# Minibinder mutations against a YdhG-like protein

The target is a YdhG-like domain-containing protein from Bacteroidota.

Target sequence: MSSKNVTDFIANLDHPFKKEFLELRKVILENIPNGNEHIKWNAPSYQINDTDFLTFKLMPPKNIQLVFHRGAKVKEMPKDKLIEDAFGLLKWAANDRAVATFNSMEEVENLKFQLIETINKWVKAL

Starting minibinder sequence: SLSYEERVRAEIDRIVQLDLETAEKAIDRLVKRGVSISSLEYAAARAYNNNKYELADFVARRIEAVKEKQNQ

Here is the predicted structure of the unmutated complex.
């Protein structure tokens, strides 16, 4: 759903880390089999059951970040972090909101497995 | 001189820098004024890009509420 809108966004994207973004996008799409992709807050965002849970943060343009979250609806805050972050991939802003940062293609390649496992854990905890 | 939409966006730029409670009240005043969904979407994106995640979610909920009223 909405892949043409994302395709237009990508065609117009002028970002110093565009190659990293494209590789991360590929990883995400391969690992959310029943998810949807759309544009939210001027960045690609991914939904499970109509709830956004993973959204690119492309500004400021000094790296690529992925924000893990539980969407905008009011929910009871988990007592502890939503998932165990065994890899140290995430910097936590709240118990249900955390950020992964990628500063180079080398980091994307080196952290790919960790990202996939983190996506799987996050989706199971939604 | 600035257009109405440009004035609203400048107001939003200031709102995003406020503390959460004050910013939320200011967003609700904009909604009561009937600002466009496009202006509210600008607010959500500005909040998000400034790491104001709770404010971005608040604005997103207001956008959905406005859309639901327009469909009734």
């Amino acid at each position: 759903m909405s892949s043409k809108n994302v395709t237009d966004f990508i065609a117009n994207l002028d970002h110093p880390f565009k190659k990293e973004f494209l590789e991360l996008r590929k990883v995400i799409l391969e690992n959310i089999p029943n998810g949807n992709e759309h544009i939210k807050w001027n960045a690609p965002s991914y939904q499970i059951n109509d709830t956004d849970f993973l959204t690119f943060k492309l500004m400021p343009p000094k790296n690529i970040q992925l924000v893990f979250h539980r969407g905008a609806k009011v929910k009871e805050m988990p007592k502890d972090k939503l998932i165990e972050d065994a890899f140290g991939l995430l910097k936590w802003a709240a118990n249900d909101r955390a950020v992964a940062t990628f500063n180079s293609m080398e980091e994307v390649e080196n952290l790919k497995f960790q990202l996939i496992e983190t996506i799987n854990k996050w989706v199971k905890a939604l | 001189s600035l257009s109405y939409e440009e004035r609203v966006r400048a107001e939003i730029d200031r709102i995003v820098q406020l503390d959460l409670e004050t910013a939320e009240k200011a967003i609700d005043r904009l909604v009561k004024r009937g600002v466009s969904i496009s202006s509210l979407e600008y607010a959500a994106a500005r909040a998000y890009n400034n790491n104001k995640y709770e404010l971005a979610d608040f604005v997103a909920r207001r956008i959905e509420a406005v859309k639901e009223k327009q469909n009734q």

All structures and binding effects described here were predicted by computation, not measured in a laboratory.

## The target's strands and flanking loops

The first entry, binder mutation p.Asp57Ala, was predicted to be a large regression from the incumbent (the best design so far, here the starting one). Asp57, in the binder's fourth helix, had rested against target Ala72 and formed a salt bridge with target Arg97. Alanine kept the Ala72 contact but had no charge to offer the arginine, which probably explains much of the decline. Binder Asn49 also lost touch with target Met59.

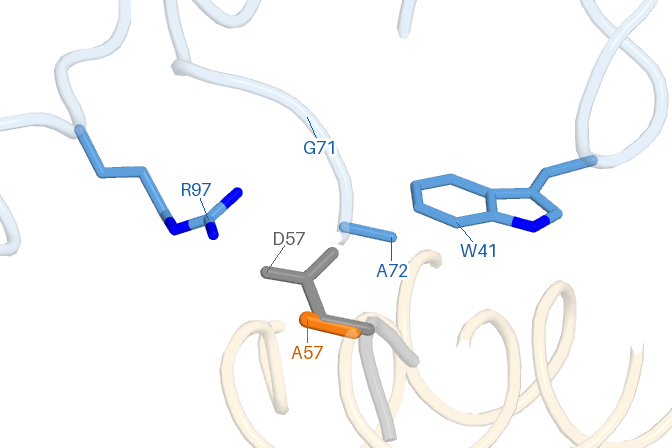
Binder p.Asp57Ala near target Trp41, Ala72 and Arg97, with the old side chain in gray, the new one in orange and target residues in blue. These views use one predicted model apiece and draw its polar contacts as dashes; the text follows the consensus of the predictions, so the two can differ.

Carrying p.Tyr48Asn, the modelled complex appeared far less stable than the incumbent. Tyr48, in the binder's third helix, had packed against target Trp41, Thr55, Phe56, Lys57 and Val67 while hydrogen bonding to the backbone of Thr55 and Phe56. The mutant could not be placed reliably on the target. Asparagine can form hydrogen bonds too, but presumably lacked the reach and broad ring surface this site required.

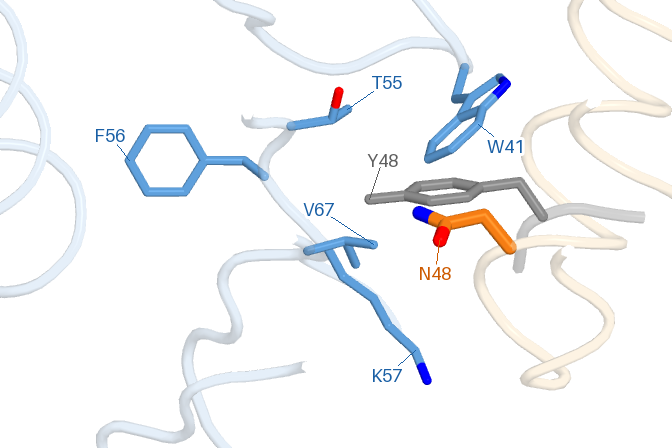
Binder p.Tyr48Asn with target Trp41, Thr55, Phe56, Lys57 and Val67.

Next came p.Ala44Ile/p.Asn51Val: a much worse binder in the prediction. Binder Ala44, in the third helix, had lain against target Trp41, and binder Asn51, in the following loop, had hydrogen bonded to target Lys57. No dependable binding mode emerged. Isoleucine may have crowded the tryptophan, and valine has no side-chain group to accept a hydrogen bond, but the two effects could not be separated.

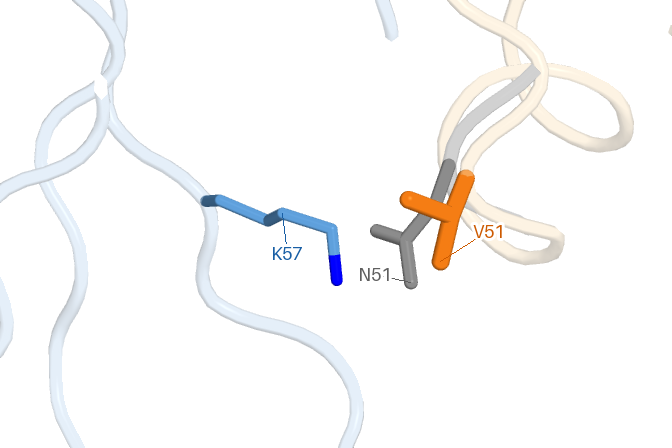
Binder p.Asn51Val near target Lys57, with the mutant overlaid on the earlier design's pose.

When p.Ala56Thr was introduced into the incumbent, predicted binding held steady. Binder position 56, in the fourth helix, touched target Trp41 with either side chain. There was evidently room for threonine's extra methyl and hydroxyl, but they found no new partner, and the mutation was not adopted at this point.

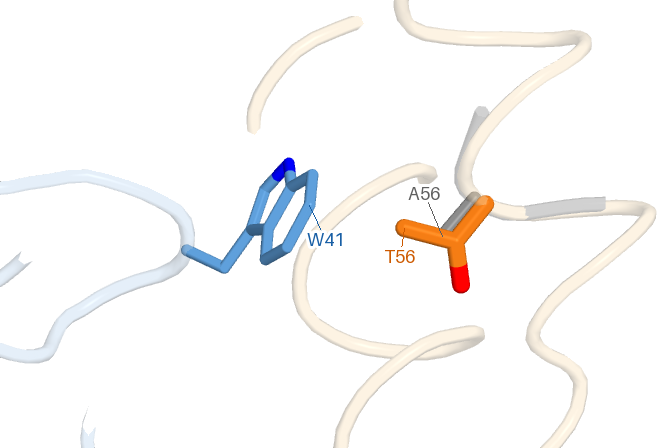
Binder p.Ala56Thr beside target Trp41.

The p.Asp57Gly mutant looked like a far worse binder than the incumbent in the model, and its position on the target was uncertain. Like alanine, glycine could not reproduce binder Asp57's salt bridge with target Arg97. It also removed the side chain that had touched target Ala72 and may have loosened the helix. The missing carboxylate was the simplest explanation common to both mutants.

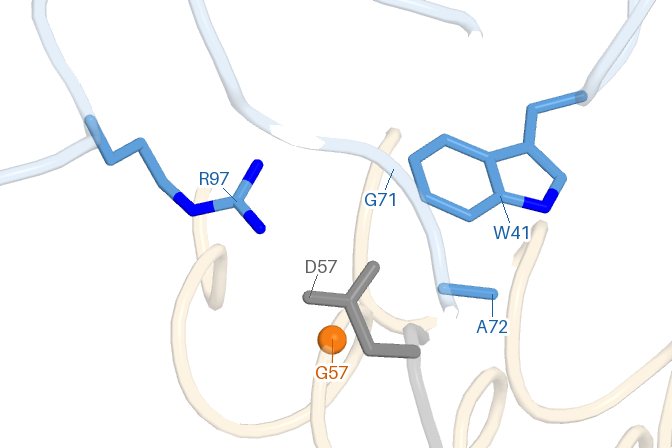
Binder p.Asp57Gly near target Trp41, Gly71, Ala72 and Arg97.

The pair p.Asn49Trp/p.Asn51Gln was computed to be strongly unfavorable for binding. Binder Asn49, late in the third helix, had contacted target Met59, while binder Asn51 had hydrogen bonded to target Lys57. The mutant gave no trustworthy pose. A bulky indole might not have fitted at 49, or a longer amide might have been misplaced at 51, but neither was tested alone.

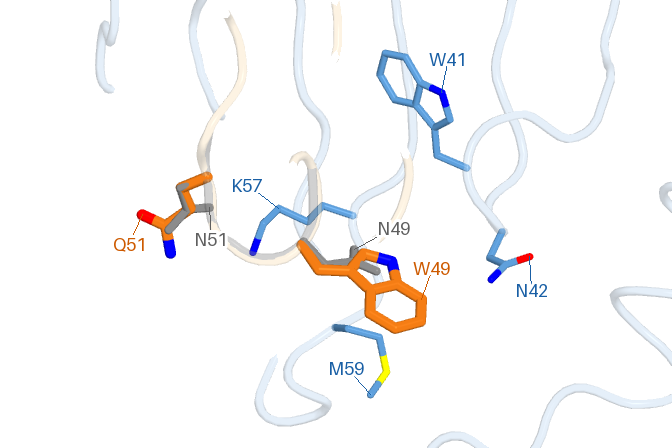
Binder p.Asn49Trp/p.Asn51Gln with target Trp41, Asn42, Lys57 and Met59.

The entry for p.Tyr48Ile was a large predicted regression from the incumbent, again without a well-defined complex. Isoleucine is hydrophobic, but it is short and branched, and it has no hydroxyl for the backbone of target Thr55 and Phe56. Together with the asparagine mutant, it suggested that neither polarity nor hydrophobicity alone could replace binder Tyr48, which combined a flat ring with a polar tip.

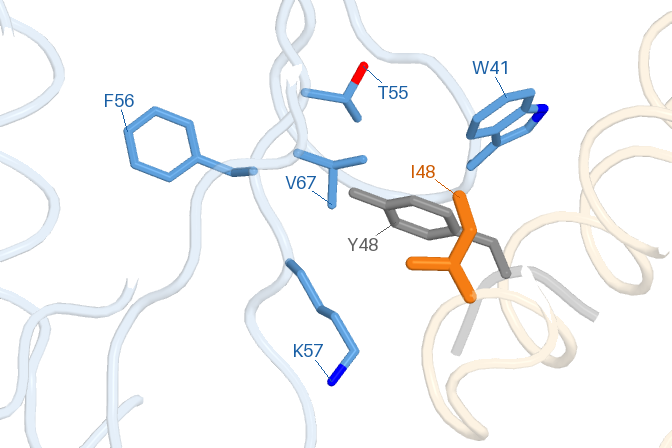
Binder p.Tyr48Ile with target Trp41, Thr55, Phe56, Lys57 and Val67.

## The fourth helix and its neighbors

Carrying p.Ala60Tyr, the modelled complex appeared about as stable as the incumbent. Binder Ala60, in the fourth helix, had only grazed target Trp41 and Ala72, whereas tyrosine lay against target Lys40 and Ala72. The added contact brought no net benefit, perhaps because it was too exposed to repay the cost of holding a large side chain still. The incumbent was kept.

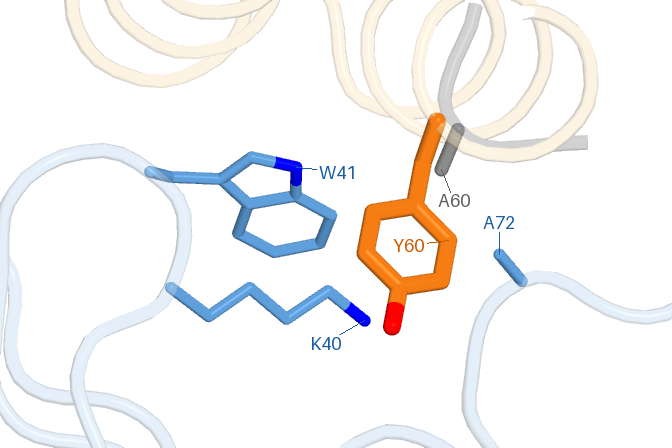
Binder p.Ala60Tyr near target Lys40, Trp41 and Ala72.

Then came p.Tyr48Ser/p.Tyr53Leu: a far worse predicted binder, with no reliable placement on the target. Besides removing the ring at binder position 48, it replaced binder Tyr53, which had reached from the fourth helix to target Val67, Ala93 and Arg97. Losing Tyr48 had already been enough to cause such a decline, so this mutant said little about leucine at 53.

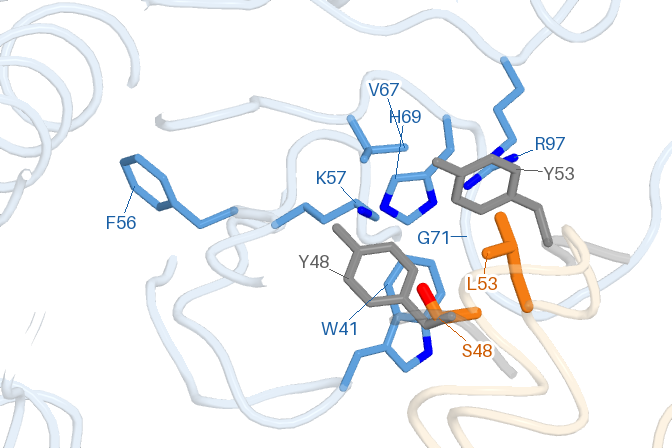
Binder p.Tyr48Ser/p.Tyr53Leu among target residues including Trp41, Phe56, Lys57, Val67 and Arg97.

When p.Tyr53Trp/p.Ala56Thr was introduced into the incumbent, predicted binding improved. Binder Trp53 kept the tyrosine's contacts with target Val67 and Arg97, and exchanged target Ala93 for Lys57. Binder Thr56 stayed against target Trp41. A broad indole can cover both a valine and the long stems of lysine and arginine, which may have suited this surface. Since p.Ala56Thr alone had been neutral, the comparison pointed to the tryptophan, although it was never tested without the threonine. Both mutations were carried forward in the new incumbent.

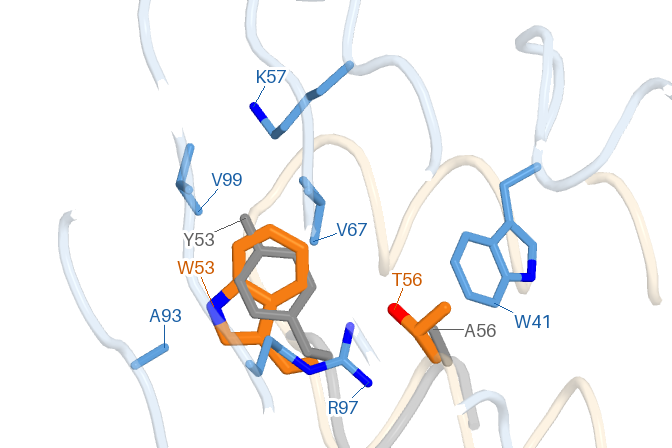
Binder p.Tyr53Trp/p.Ala56Thr with target Trp41, Lys57, Val67, Ala93, Arg97 and Val99.

## Around target Lys57 and Trp41

In the model, the p.Asn49Ser mutant looked like neither a better nor a worse binder than the incumbent. Binder Asn49 now hydrogen bonded through its backbone to target Lys57, as well as touching target Met59. Serine kept the hydrogen bond, which needed no particular side chain, and gave up the methionine contact at no apparent cost. Asn49 stayed.

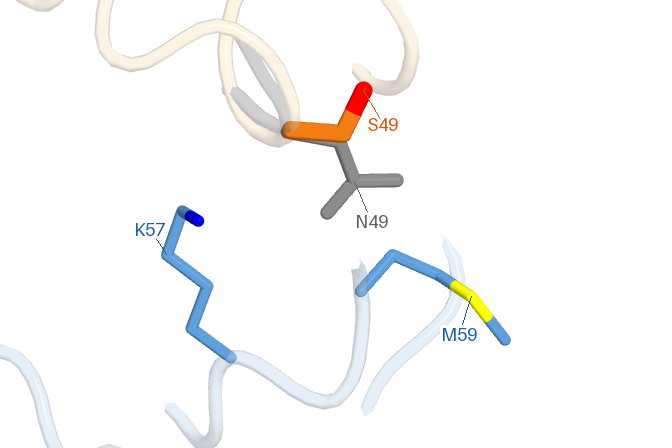
Binder p.Asn49Ser near target Lys57 and Met59.

The mutation p.Ala44Gly was predicted to be favorable for binding. In the incumbent, binder Ala44 only brushed target Trp41, and glycine did the same. The difference lay elsewhere, as binder Ala60 and Ile63 both came to pack against that tryptophan. Removing a methyl group may have let the binder settle more closely around the ring, outweighing glycine's usual cost in a helix. This mutant became the incumbent.

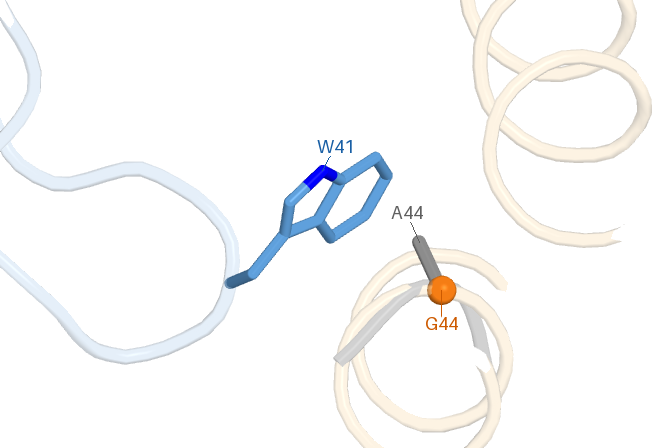
Binder p.Ala44Gly beside target Trp41.

The entry for p.Asn49Lys/p.Trp53Tyr was a predicted regression from the incumbent. Binder Lys49 preserved both the backbone hydrogen bond to target Lys57 and the contact with target Met59. The restored binder Tyr53 still touched target Val67 and Arg97, but traded Lys57 for Ala93. That fitted a preference for tryptophan at 53, though a new positive charge near the target's lysine could also have contributed.

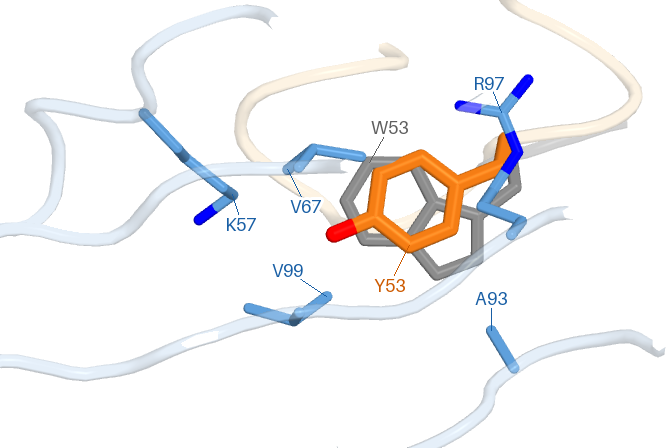
The binder's p.Trp53Tyr mutation with target Lys57, Val67, Ala93, Arg97 and Val99.

## The rim, the central strands and the binder's outer positions

Carrying p.Tyr42Phe, the complex was computed to be about as stable as the incumbent. Binder position 42, in the third helix, made no lasting contact with the target as either residue. The deleted hydroxyl thus had no steady partner across the interface to lose, and the mutation was not retained.

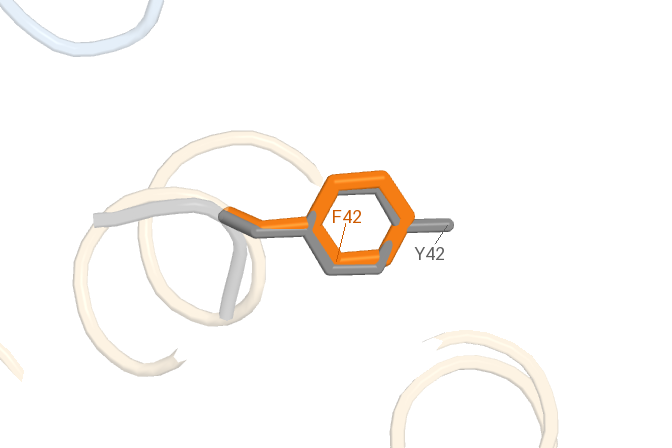
Binder p.Tyr42Phe, with no target residue close enough to be drawn.

After that came p.Arg61Phe: a worse binder by prediction. Arg61, in the binder's fourth helix, had hydrogen bonded to the backbone of target Ala72 and lain along Ala72 and Val74. Phenylalanine only skimmed Ala72, and binder Asp57 lost its own contact with that residue. This target loop seemed better served by a long, flexible hydrogen bond donor than by a rigid nonpolar ring.

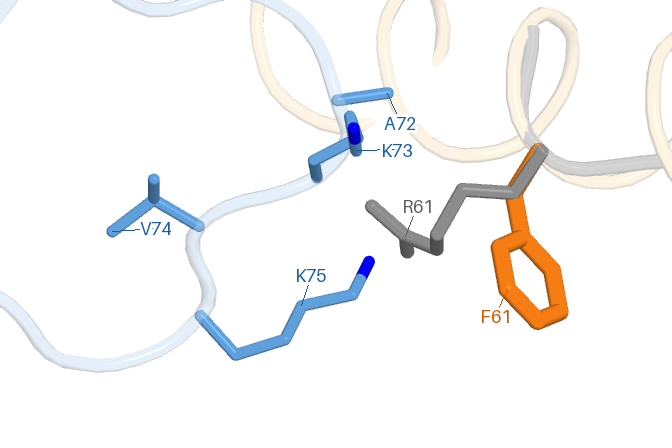
Binder p.Arg61Phe near target Ala72, Lys73, Val74 and Lys75.

When p.Tyr48Gln/p.Trp53Tyr was introduced into the incumbent, predicted binding declined sharply. Binder Gln48 still touched target Trp41 and Lys57, but lost Thr55, Phe56, Val67 and the hydrogen bonding to the target backbone. Binder Tyr53 touched only target Val67 and Arg97.

The disturbance spread. Binder Asn49 lost its hydrogen bond to target Lys57, binder Arg61 lost its hydrogen bond to target Ala72, and binder Ala60 took up contact with Ala72 while Asp57 lost it. These shifts were consistent with Tyr48 holding the wider interface in register, although the accompanying mutation at 53 prevented a clean attribution.

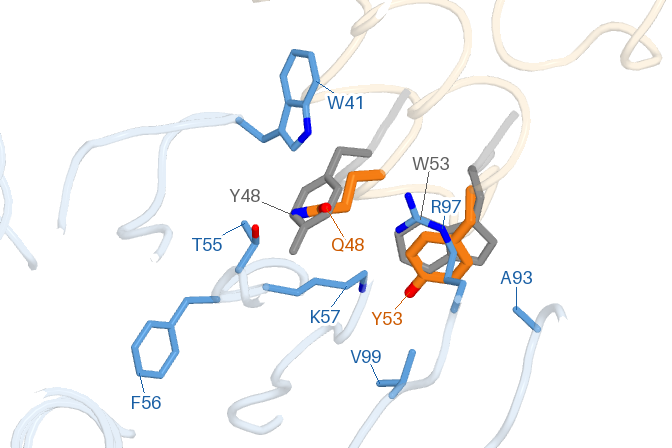
Binder p.Tyr48Gln/p.Trp53Tyr among target residues including Trp41, Thr55, Phe56, Lys57 and Arg97.

The modelled p.Thr22Ser/p.Asn51Glu mutant looked like neither a better nor a worse binder than the incumbent. Binder position 22, in the second helix, had no persistent target contact before or after. Binder Glu51 replaced asparagine's hydrogen bond to target Lys57 with packing and a salt bridge. Charged groups give up favorable contacts with water when they pair, which may explain why no gain appeared. Neither mutation was kept.

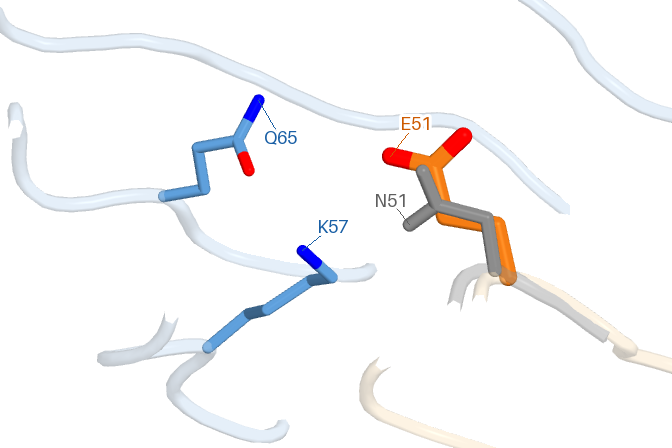
The binder's p.Asn51Glu mutation near target Lys57 and Gln65.

The pair p.Tyr42Phe/p.Val66Ala was predicted to be neutral for binding. Neither binder position 42 nor position 66, in the fourth helix, engaged the target consistently before or after mutation. The result agreed with that for p.Tyr42Phe alone, and the incumbent stood.

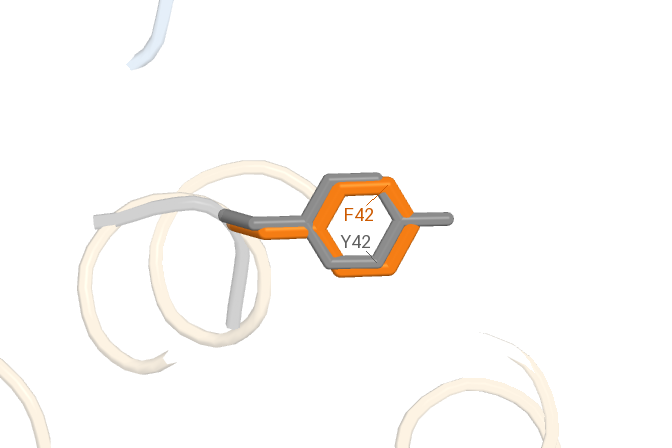
The binder's p.Tyr42Phe mutation, with no target residue near enough to show.

## The whole interface

The best design overall carried p.Ala44Gly/p.Tyr53Trp/p.Ala56Thr. It was predicted to bind far better than the starting design, with a confidently modelled interface.

Final minibinder sequence: SLSYEERVRAEIDRIVQLDLETAEKAIDRLVKRGVSISSLEYAGARAYNNNKWELTDFVARRIEAVKEKQNQ

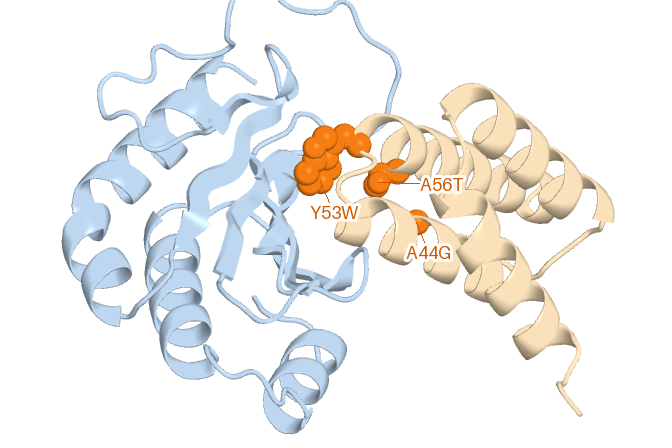
The whole final complex, with the target in pale blue, the binder in pale orange and the side chains that differ from the start as orange spheres.

Above all, the predictions favored tyrosine at binder position 48, packing against target Trp41, Thr55, Phe56, Lys57 and Val67 and hydrogen bonding to the strand backbone. Every mutant that replaced it fared far worse. Beside it, they favored tryptophan at binder position 53, spanning target Lys57, Val67 and Arg97.

Around target Trp41, the models favored glycine at binder position 44, with binder Ala45, Thr56, Ala60 and Ile63 enclosing the ring. Extra bulk at 56 or 60 brought no predicted gain by itself.

The favored polar contacts were an acidic side chain at binder position 57 for target Arg97, and arginine at binder position 61 for the backbone of target Ala72. Target Lys57 was met by the backbone of binder residue 49, where asparagine and serine served equally, and by an acceptor at binder position 51, either asparagine or glutamate.

The predictions argued against giving up Tyr48, stripping the carboxylate from position 57 or putting phenylalanine at 61. Large side chains at 44 or 49 and valine or glutamine at 51 remained suspect, having appeared only in unfavorable pairs. The changes tried at binder positions 22, 42 and 66, which made no steady target contact, offered no predicted advantage.